Target, a putative lumazine-binding protein from Burkholderiales: MSFNKNINSIADYEEVKTVIEKGYLKGAIEGNFDLVMTTFHPDATMYGYSEGSLTSGSIRNLADYIEQFGPSKNMTTRIDVLSMTPTTATVRIELENAACGKNYTDYHQLIKLDGKWKVVSKLFHMYD

Starting minibinder: GKEEQERALEKDFEKMLEEGQRFVANNADDEEEIEGFAQRQGKHYRKVARKVRGAGALSEEEEEREQEAVKEKLFAYMKVLLAEKRAAQ

The two are predicted to dock like this:
Amino acid sequence: MSFNKNINSIADYEEVKTVIEKGYLKGAIEGNFDLVMTTFHPDATMYGYSEGSLTSGSIRNLADYIEQFGPSKNMTTRIDVLSMTPTTATVRIELENAACGKNYTDYHQLIKLDGKWKVVSKLFHMYD
Amino acid sequence: GKEEQERALEKDFEKMLEEGQRFVANNADDEEEIEGFAQRQGKHYRKVARKVRGAGALSEEEEEREQEAVKEKLFAYMKVLLAEKRAAQ
């Protein structure tokens, strides 16, 4: 019989938030795709609608976004860790005033790989 | 047909004007930033136009001229918006 392992470490919660803050969010704010990718697994995917059209497939679609719109220099963000286990996490991110001028809600799924947290899936909603 | 393609590109440019307006309102501090934004939109338009028209529909020189024309039009519009924003402050 397997028991739920203990995930009560505050350090584990802070690690997940830090990975997202220092890679994805900082990279988006600076317009630095290489920094964004430090948060993501290279095979990570993303899905969401942009003005009625589905963005789907590789997380590398973020490179096209950054190339088109540049830095999200005035974007503000909030991270909510919704659930964790010792090896997985689900995170919701609110993003206001992205480079394109829109607000978003992101859902990120993370895995702990070789002692490091990486996002493997991004699901997003773009607000009008 | 050609008419449908040009209509799609006009719609894309109209969307680009809206994006430029939001950029000026929310993000731009100076002309250098709006020129950089306009330059990125010109490059994006070239990609969209190639998808809409098909590869090889225009020569590279024709594409470059169109890219620069799009950039210049958007930049000019955004300069007006930036000036209006500054006057209102």
């Amino acid at each position: 019989m397997s028991f739920n392992k203990n995930i009560n470490s505050i350090a584990d919660y802070e690690e997940v938030k830090t990975v997202i803050e220092k890679g994805y969010l900082k990279g988006a704010i600076e317009g630095n795709f290489d920094l964004v990718m430090t948060t993501f697994h290279p095979d990570a995917t993303m899905y969401g609608y942009s003005e009625g059209s589905l963005t789907s497939g590789s997380i590398r679609n973020l490179a096209d976004y950054i190339e088109q719109f540049g830095p999200s220099k005035n974007m503000t963000t909030r991270i909510d860790v919704l659930s964790m286990t010792p090896t997985t996490a689900t995170v919701r991110i609110e993003l206001e005033n992205a480079a394109c001028g829109k607000n978003y809600t992101d859902y990120h799924q993370l895995i702990k790989l070789d002692g490091k947290w990486k996002v493997v899936s991004k699901l997003f909603h773009m607000y009008d | 047909g050609k008419e449908e393609q040009e209509r799609a590109l006009e719609k894309d440019f109209e969307k680009m004007l809206e994006e430029g307006q939001r950029f000026v309102a929310n993000n731009a501090d100076d002309e250098e930033e709006i020129e950089g934004f306009a330059q990125r939109q010109g490059k994006h338009y070239r990609k969209v136009a190639r998808k809409v028209r098909g590869a090889g529909a225009l020569s590279e020189e024709e594409e470059e001229r169109e890219q620069e024309a799009v950039k210049e039009k958007l930049f000019a519009y955004m300069k007006v918006l930036l000036a209006e924003k500054r006057a209102a402050q």

All structures and binding changes here were predicted by computation, and none was checked by measurement.

When K15Y was introduced into the starting binder, the prediction was much looser binding. K15, on the binder's first helix, had rested against target E51 and formed a salt bridge with it. With tyrosine there, the binder could not be placed reliably. Losing the positive charge or adding a bulky ring could each have been responsible.

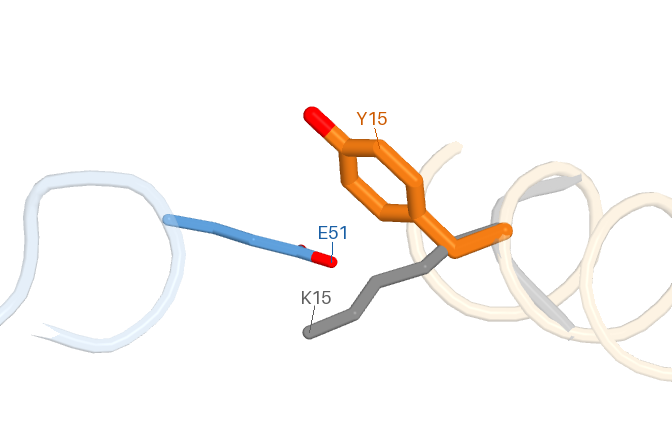
K15Y is overlaid on the parent's pose near target E51, with the old side chain gray, the new one orange and the target blue. Dashes in these pictures mark polar contacts in a single prediction; the text follows the consensus of the predictions, so the two can differ.

Between the E33D mutant and the parent sequence, meaning the best design so far, neither was predicted to bind better. Position 33, on the binder's second helix, formed a salt bridge with target K73 in both. The flexible lysine could apparently reach an acid one carbon shorter.

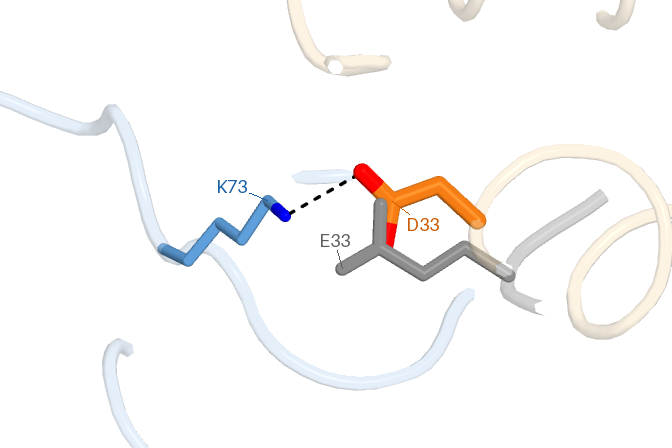
E33D is shown with target K73.

Following K47N, the binder was expected to hold the target about as tightly as before. K47, on the second helix, had paired with target E67, whereas asparagine found no lasting partner. That salt bridge seemed dispensable in this background, and the starting design remained the parent sequence.

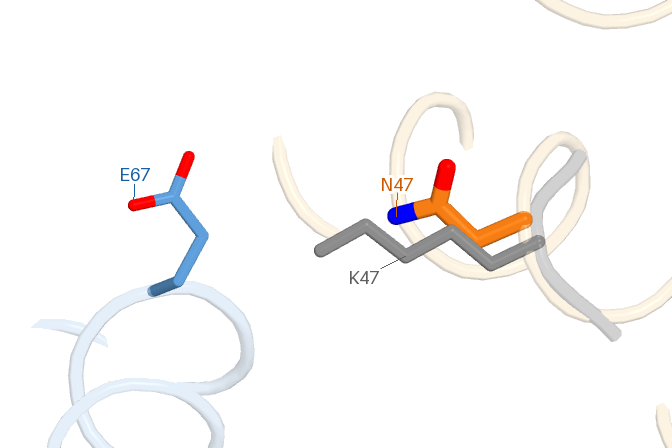
K47N is shown with target E67.

The N27D swap was predicted to leave the binder far less able to bind. The backbone of N27, at the end of the first helix, had hydrogen-bonded to target K73, but the mutant had no dependable bound arrangement. Aspartate is shaped like asparagine, so its negative charge or the missing amide donor was the likely problem.

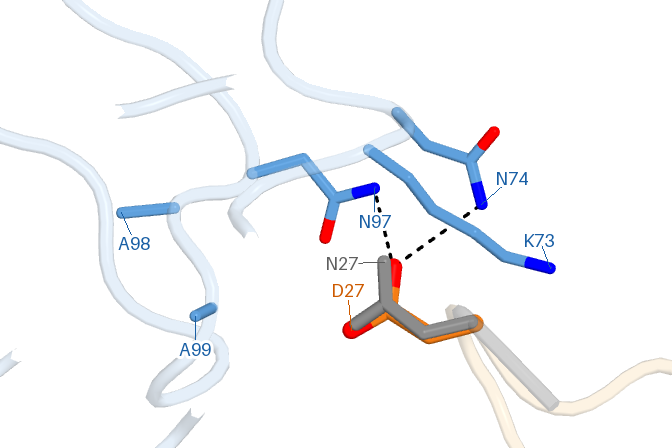
N27D is shown among target K73, N74, N97, A98 and A99.

Once N26R was introduced, the modelled interaction strengthened. On the first helix, N26 had touched target N97 and made a backbone hydrogen bond to target N74. Arginine gave up that bond but stayed against N97, and also lay on target G101 and hydrogen-bonded to its backbone. Its length and donor groups plausibly suited this loop, where glycine leaves the main chain accessible. This mutant became the parent sequence.

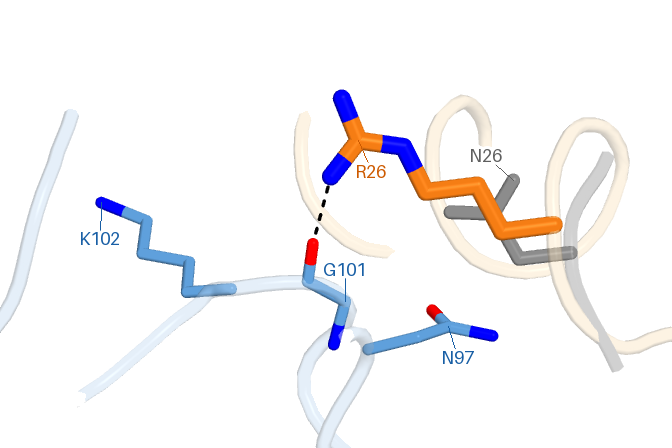
N26R is shown with target N97, G101 and K102.

Judged against the new parent sequence, the N27D+R40H+Q41E mutant had a far looser predicted hold. In the parent, N27 hydrogen-bonded to target N74 and N97 as well as K73. On the second helix, R40 lay across target Q68, F69 and G70, and Q41 bonded to both the backbone and side chain of Q68. No trustworthy complex emerged for the mutant. N27D had already been damaging alone, so the cost of the other swaps was unclear.

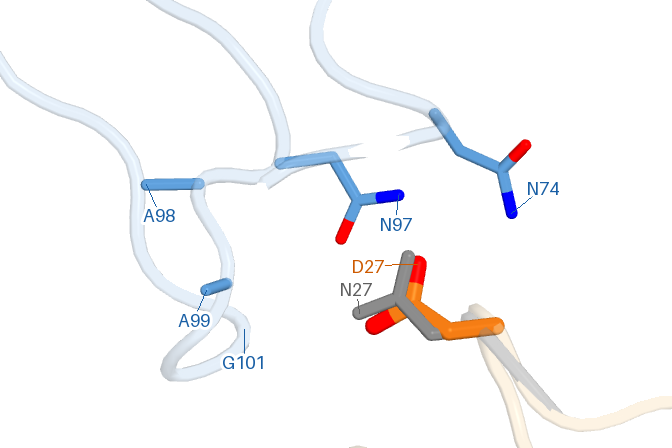
N27D is overlaid on the parent's pose near target N74, N97, A98, A99 and G101.

When Q41S was introduced alone, computed binding became much looser. Glutamine's hydrogen bonds to target Q68 disappeared, and serine made no stable contact in their place. Serine is also polar, but it was probably too short to span the gap between the helices.

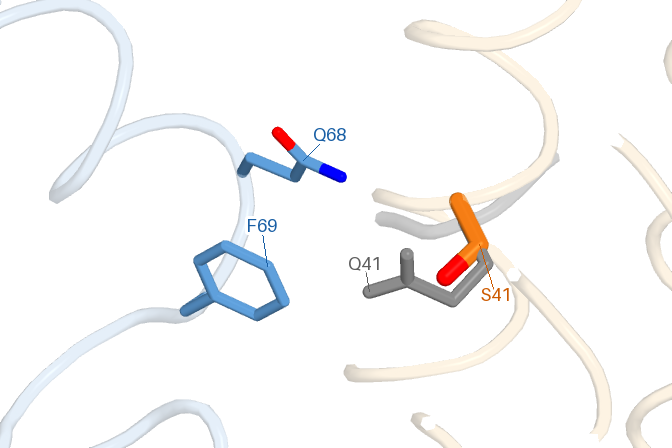
Q41S is shown with target Q68 and F69.

Of the parent sequence and the F37Y mutant, the better predicted binder was the parent. Either ring, projecting from the second helix, sat against target F69, so the contacts did not explain the difference. The added hydroxyl may have been poorly accommodated in a nonpolar spot.

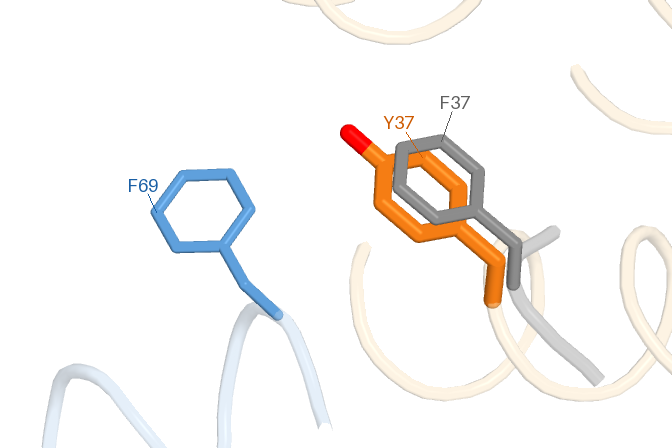
F37Y is shown with target F69.

Following N27Q, the binder was predicted to bind about as tightly as the parent sequence. Glutamine kept the backbone hydrogen bond to target K73 and the bond to target N97, while trading target N74 for the backbone of target A98. Set beside N27D, this suggested that a neutral amide mattered more than its exact length. N27 was retained.

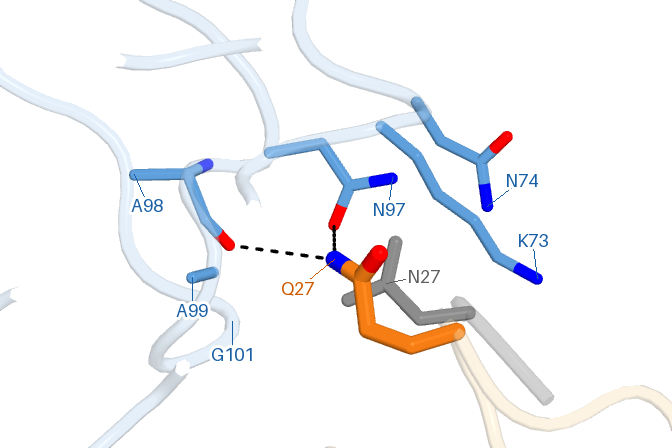
N27Q is shown among target K73, N74, N97, A98, A99 and G101.

The K47H swap was expected to leave the binder less able to bind. The salt bridge to target E67 vanished, and histidine, shorter and mostly uncharged, made no consistent contact. Binder Q41 also lost its bond to the side chain of target Q68. Because K47N had been tolerated in an earlier parent, the missing salt bridge was an incomplete explanation.

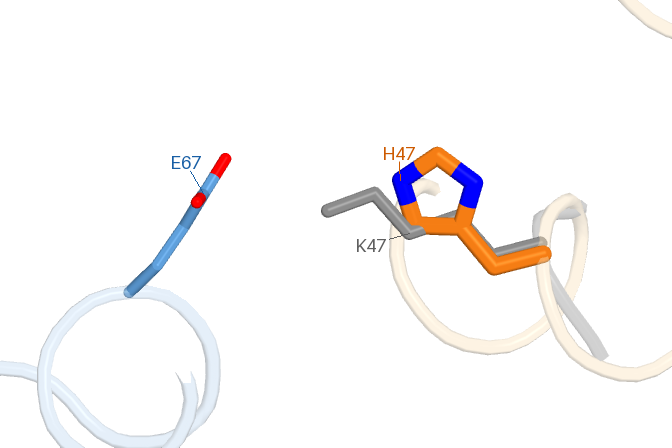
K47H is shown with target E67.

Once E19D was introduced, the computed interaction strengthened. This first-helix residue leaned on target F69 both before and after, so the contacts offered no clear reason. A shorter acid may simply have fitted better beside the ring. E19D joined N26R in the parent sequence.

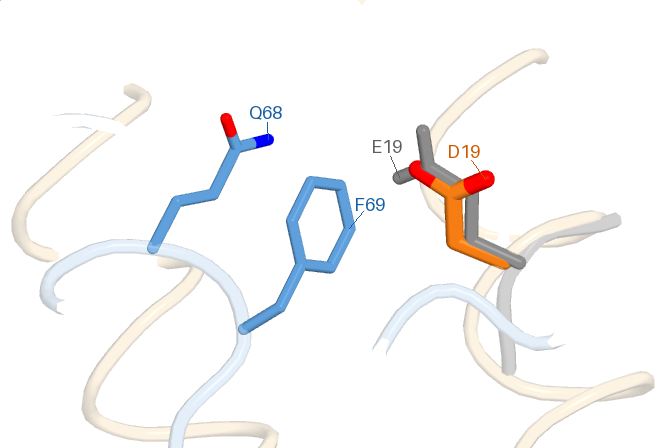
E19D is shown with target Q68 and F69.

Judged against that parent sequence, the K47S mutant's predicted hold was looser. Like histidine, serine lost the pairing with target E67, and binder Q41 again let go of the side chain of target Q68. Lysine seemed useful in these later backgrounds, though whether asparagine would still have been tolerated went untested.

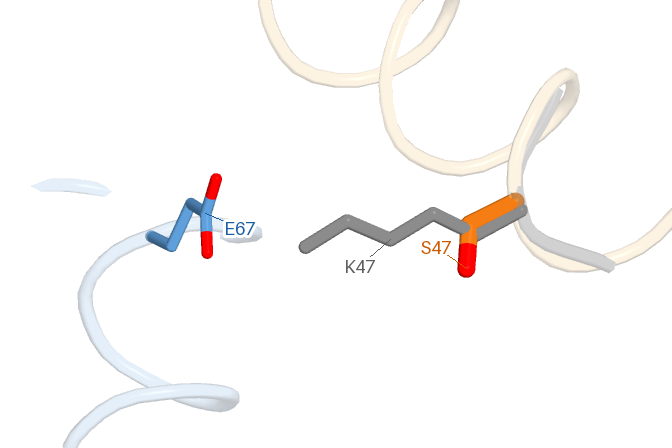
K47S is shown with target E67.

When R22G was introduced, the prediction was far looser binding. From the first helix, R22 had hydrogen-bonded to the backbone of target C100 and lain along target G101 and K102, despite that lysine's like charge. Glycine only grazed G101. Binder N27 also lost its bonds to target K73 and N74, and binder E18 came near the similarly charged target E51. New bonds from binder N27 and R40 to the target backbone evidently did not compensate. The arginine probably anchored this helix, which glycine may also have destabilized.

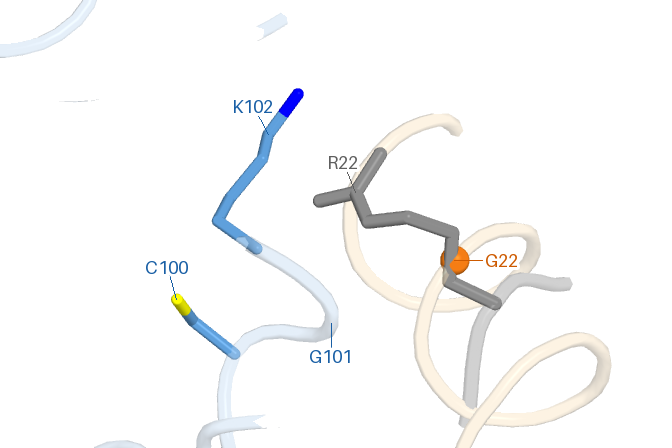
R22G is shown with target C100, G101 and K102.

Of the parent sequence and the D12L+G20I+G36A mutant, the better modelled binder was the mutant. Positions 12 and 20 on the first helix and 36 on the second had no persistent contact with the target before or after. Replacing glycine and aspartate with residues better suited to helices may have steadied the fold, but no single swap could be credited. The gain came even though binder Q41 lost its bond to the side chain of target Q68, suggesting that this bond was not essential. All three swaps were carried forward.

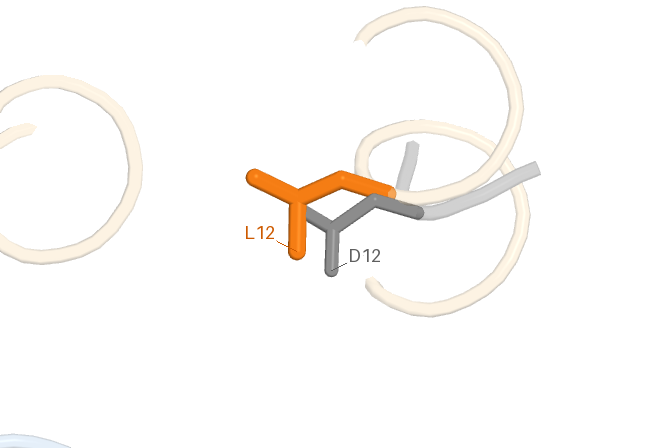
D12L is shown with no target residue near enough to draw.

Following E33G, the binder was expected to bind much less tightly. Target K73 lost its salt bridges to binder E33 and D29 and its bond to the backbone of binder N27, which also released target N97. Binder D30 picked up K73, while binder D19 came close to the like charge of target E51. Since aspartate had been tolerated at 33, an acid there probably organized this network, although glycine could also have loosened the helix.

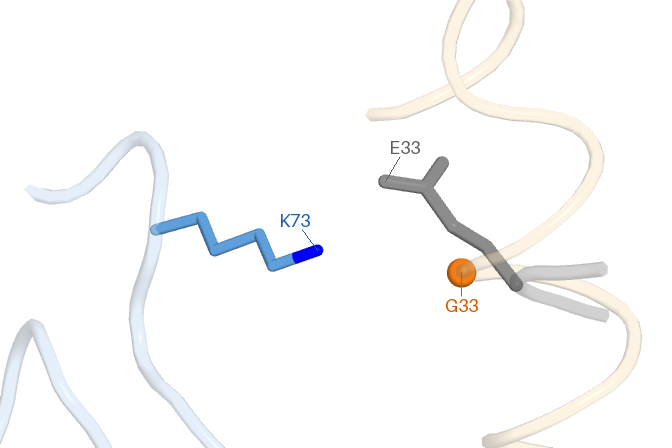
E33G is shown with target K73.

The N27Y+D29S+R40W swaps were predicted to leave the binder far less able to bind. They removed the amide that bonded to target N74 and N97, the loop acid that paired with target K73, and the arginine that covered target Q68 to G70. The mutant's placement was too uncertain to read new contacts. Added bulk and lost polar partners were both plausible causes.

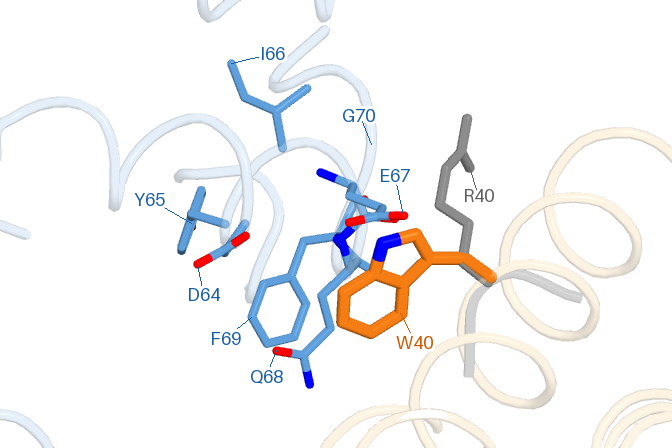
R40W is overlaid on the parent's pose beside target D64 through G70.

Once R26Y+R40Y+H44L was introduced, the modelled interaction weakened sharply. In the parent sequence, R26 had hydrogen-bonded to target N97 and G101, R40 had covered target Q68 to G70, and H44, on the second helix, had rested on Q68. The mutant settled into no convincing position. Rigid rings may have substituted poorly for flexible arginines, but their effect could not be separated from the leucine's.

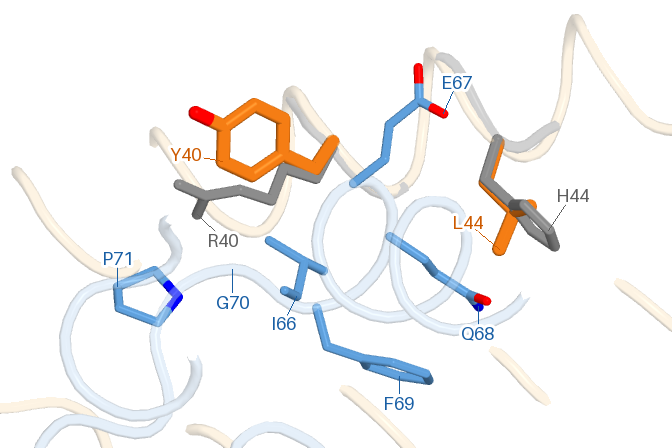
R40Y and H44L are overlaid on the parent's pose beside target I66 through P71.

Judged against the parent sequence, the D19E+R22K+E33L mutant's computed hold was far looser. D19 had touched target F69, R22 had gripped target C100 to K102, and E33 had paired with target K73. No reliable binding geometry was found after the swaps. They undid an earlier gain, replaced arginine's broad donor group with a single amine and removed an acid, and any of these could have contributed.

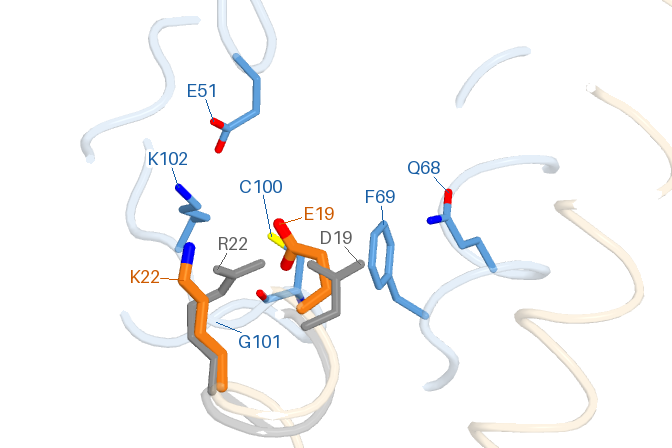
R22K and D19E are shown with target E51, Q68, F69, C100, G101 and K102.

The best design overall carried D12L+E19D+G20I+N26R+G36A and was predicted to bind far better than the starting binder, with a confidently modelled interface.

Its sequence: GKEEQERALEKLFEKMLEDIQRFVARNADDEEEIEAFAQRQGKHYRKVARKVRGAGALSEEEEEREQEAVKEKLFAYMKVLLAEKRAAQ

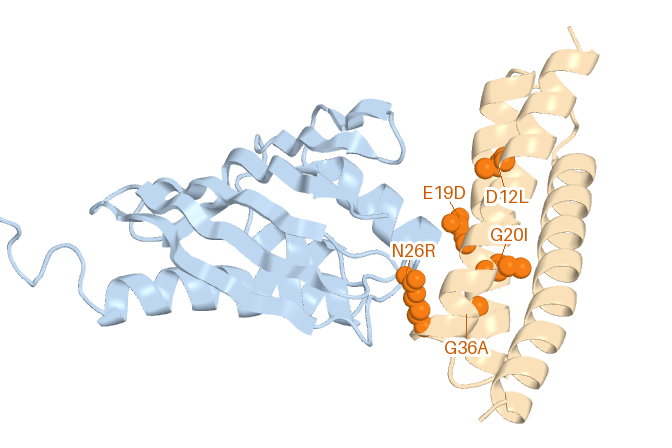
The whole final complex is shown with the target pale blue, the binder pale orange and the side chains that differ from the start as orange spheres.

Taken together, the predictions favored a binder whose first helix offered hydrogen bonds to the target's loops. That meant arginines at binder positions 22 and 26 to reach the backbone of target C100 and G101, and a neutral amide at 27 beside target N97. Target K73 was best met by an acid of either length at binder 33, accompanied by D29 in the binder's loop.

Around target Q68 and F69, the favored binder residues were phenylalanine at 37, aspartate at 19 and a glutamine at 41 long enough to reach the target backbone. Binder R40 and H44 also covered this patch, though neither was changed alone. Lysine was preferred at binder 15 beside target E51 and, less consistently, at 47 opposite target E67. Away from the interface, L12, I20 and A36 in the binder helped as a group.

The predictions disfavored aspartate at binder 27, tyrosine at 15 or 37, very small side chains at 22, 33 or 41, and each tested combination that replaced several contacting residues at once.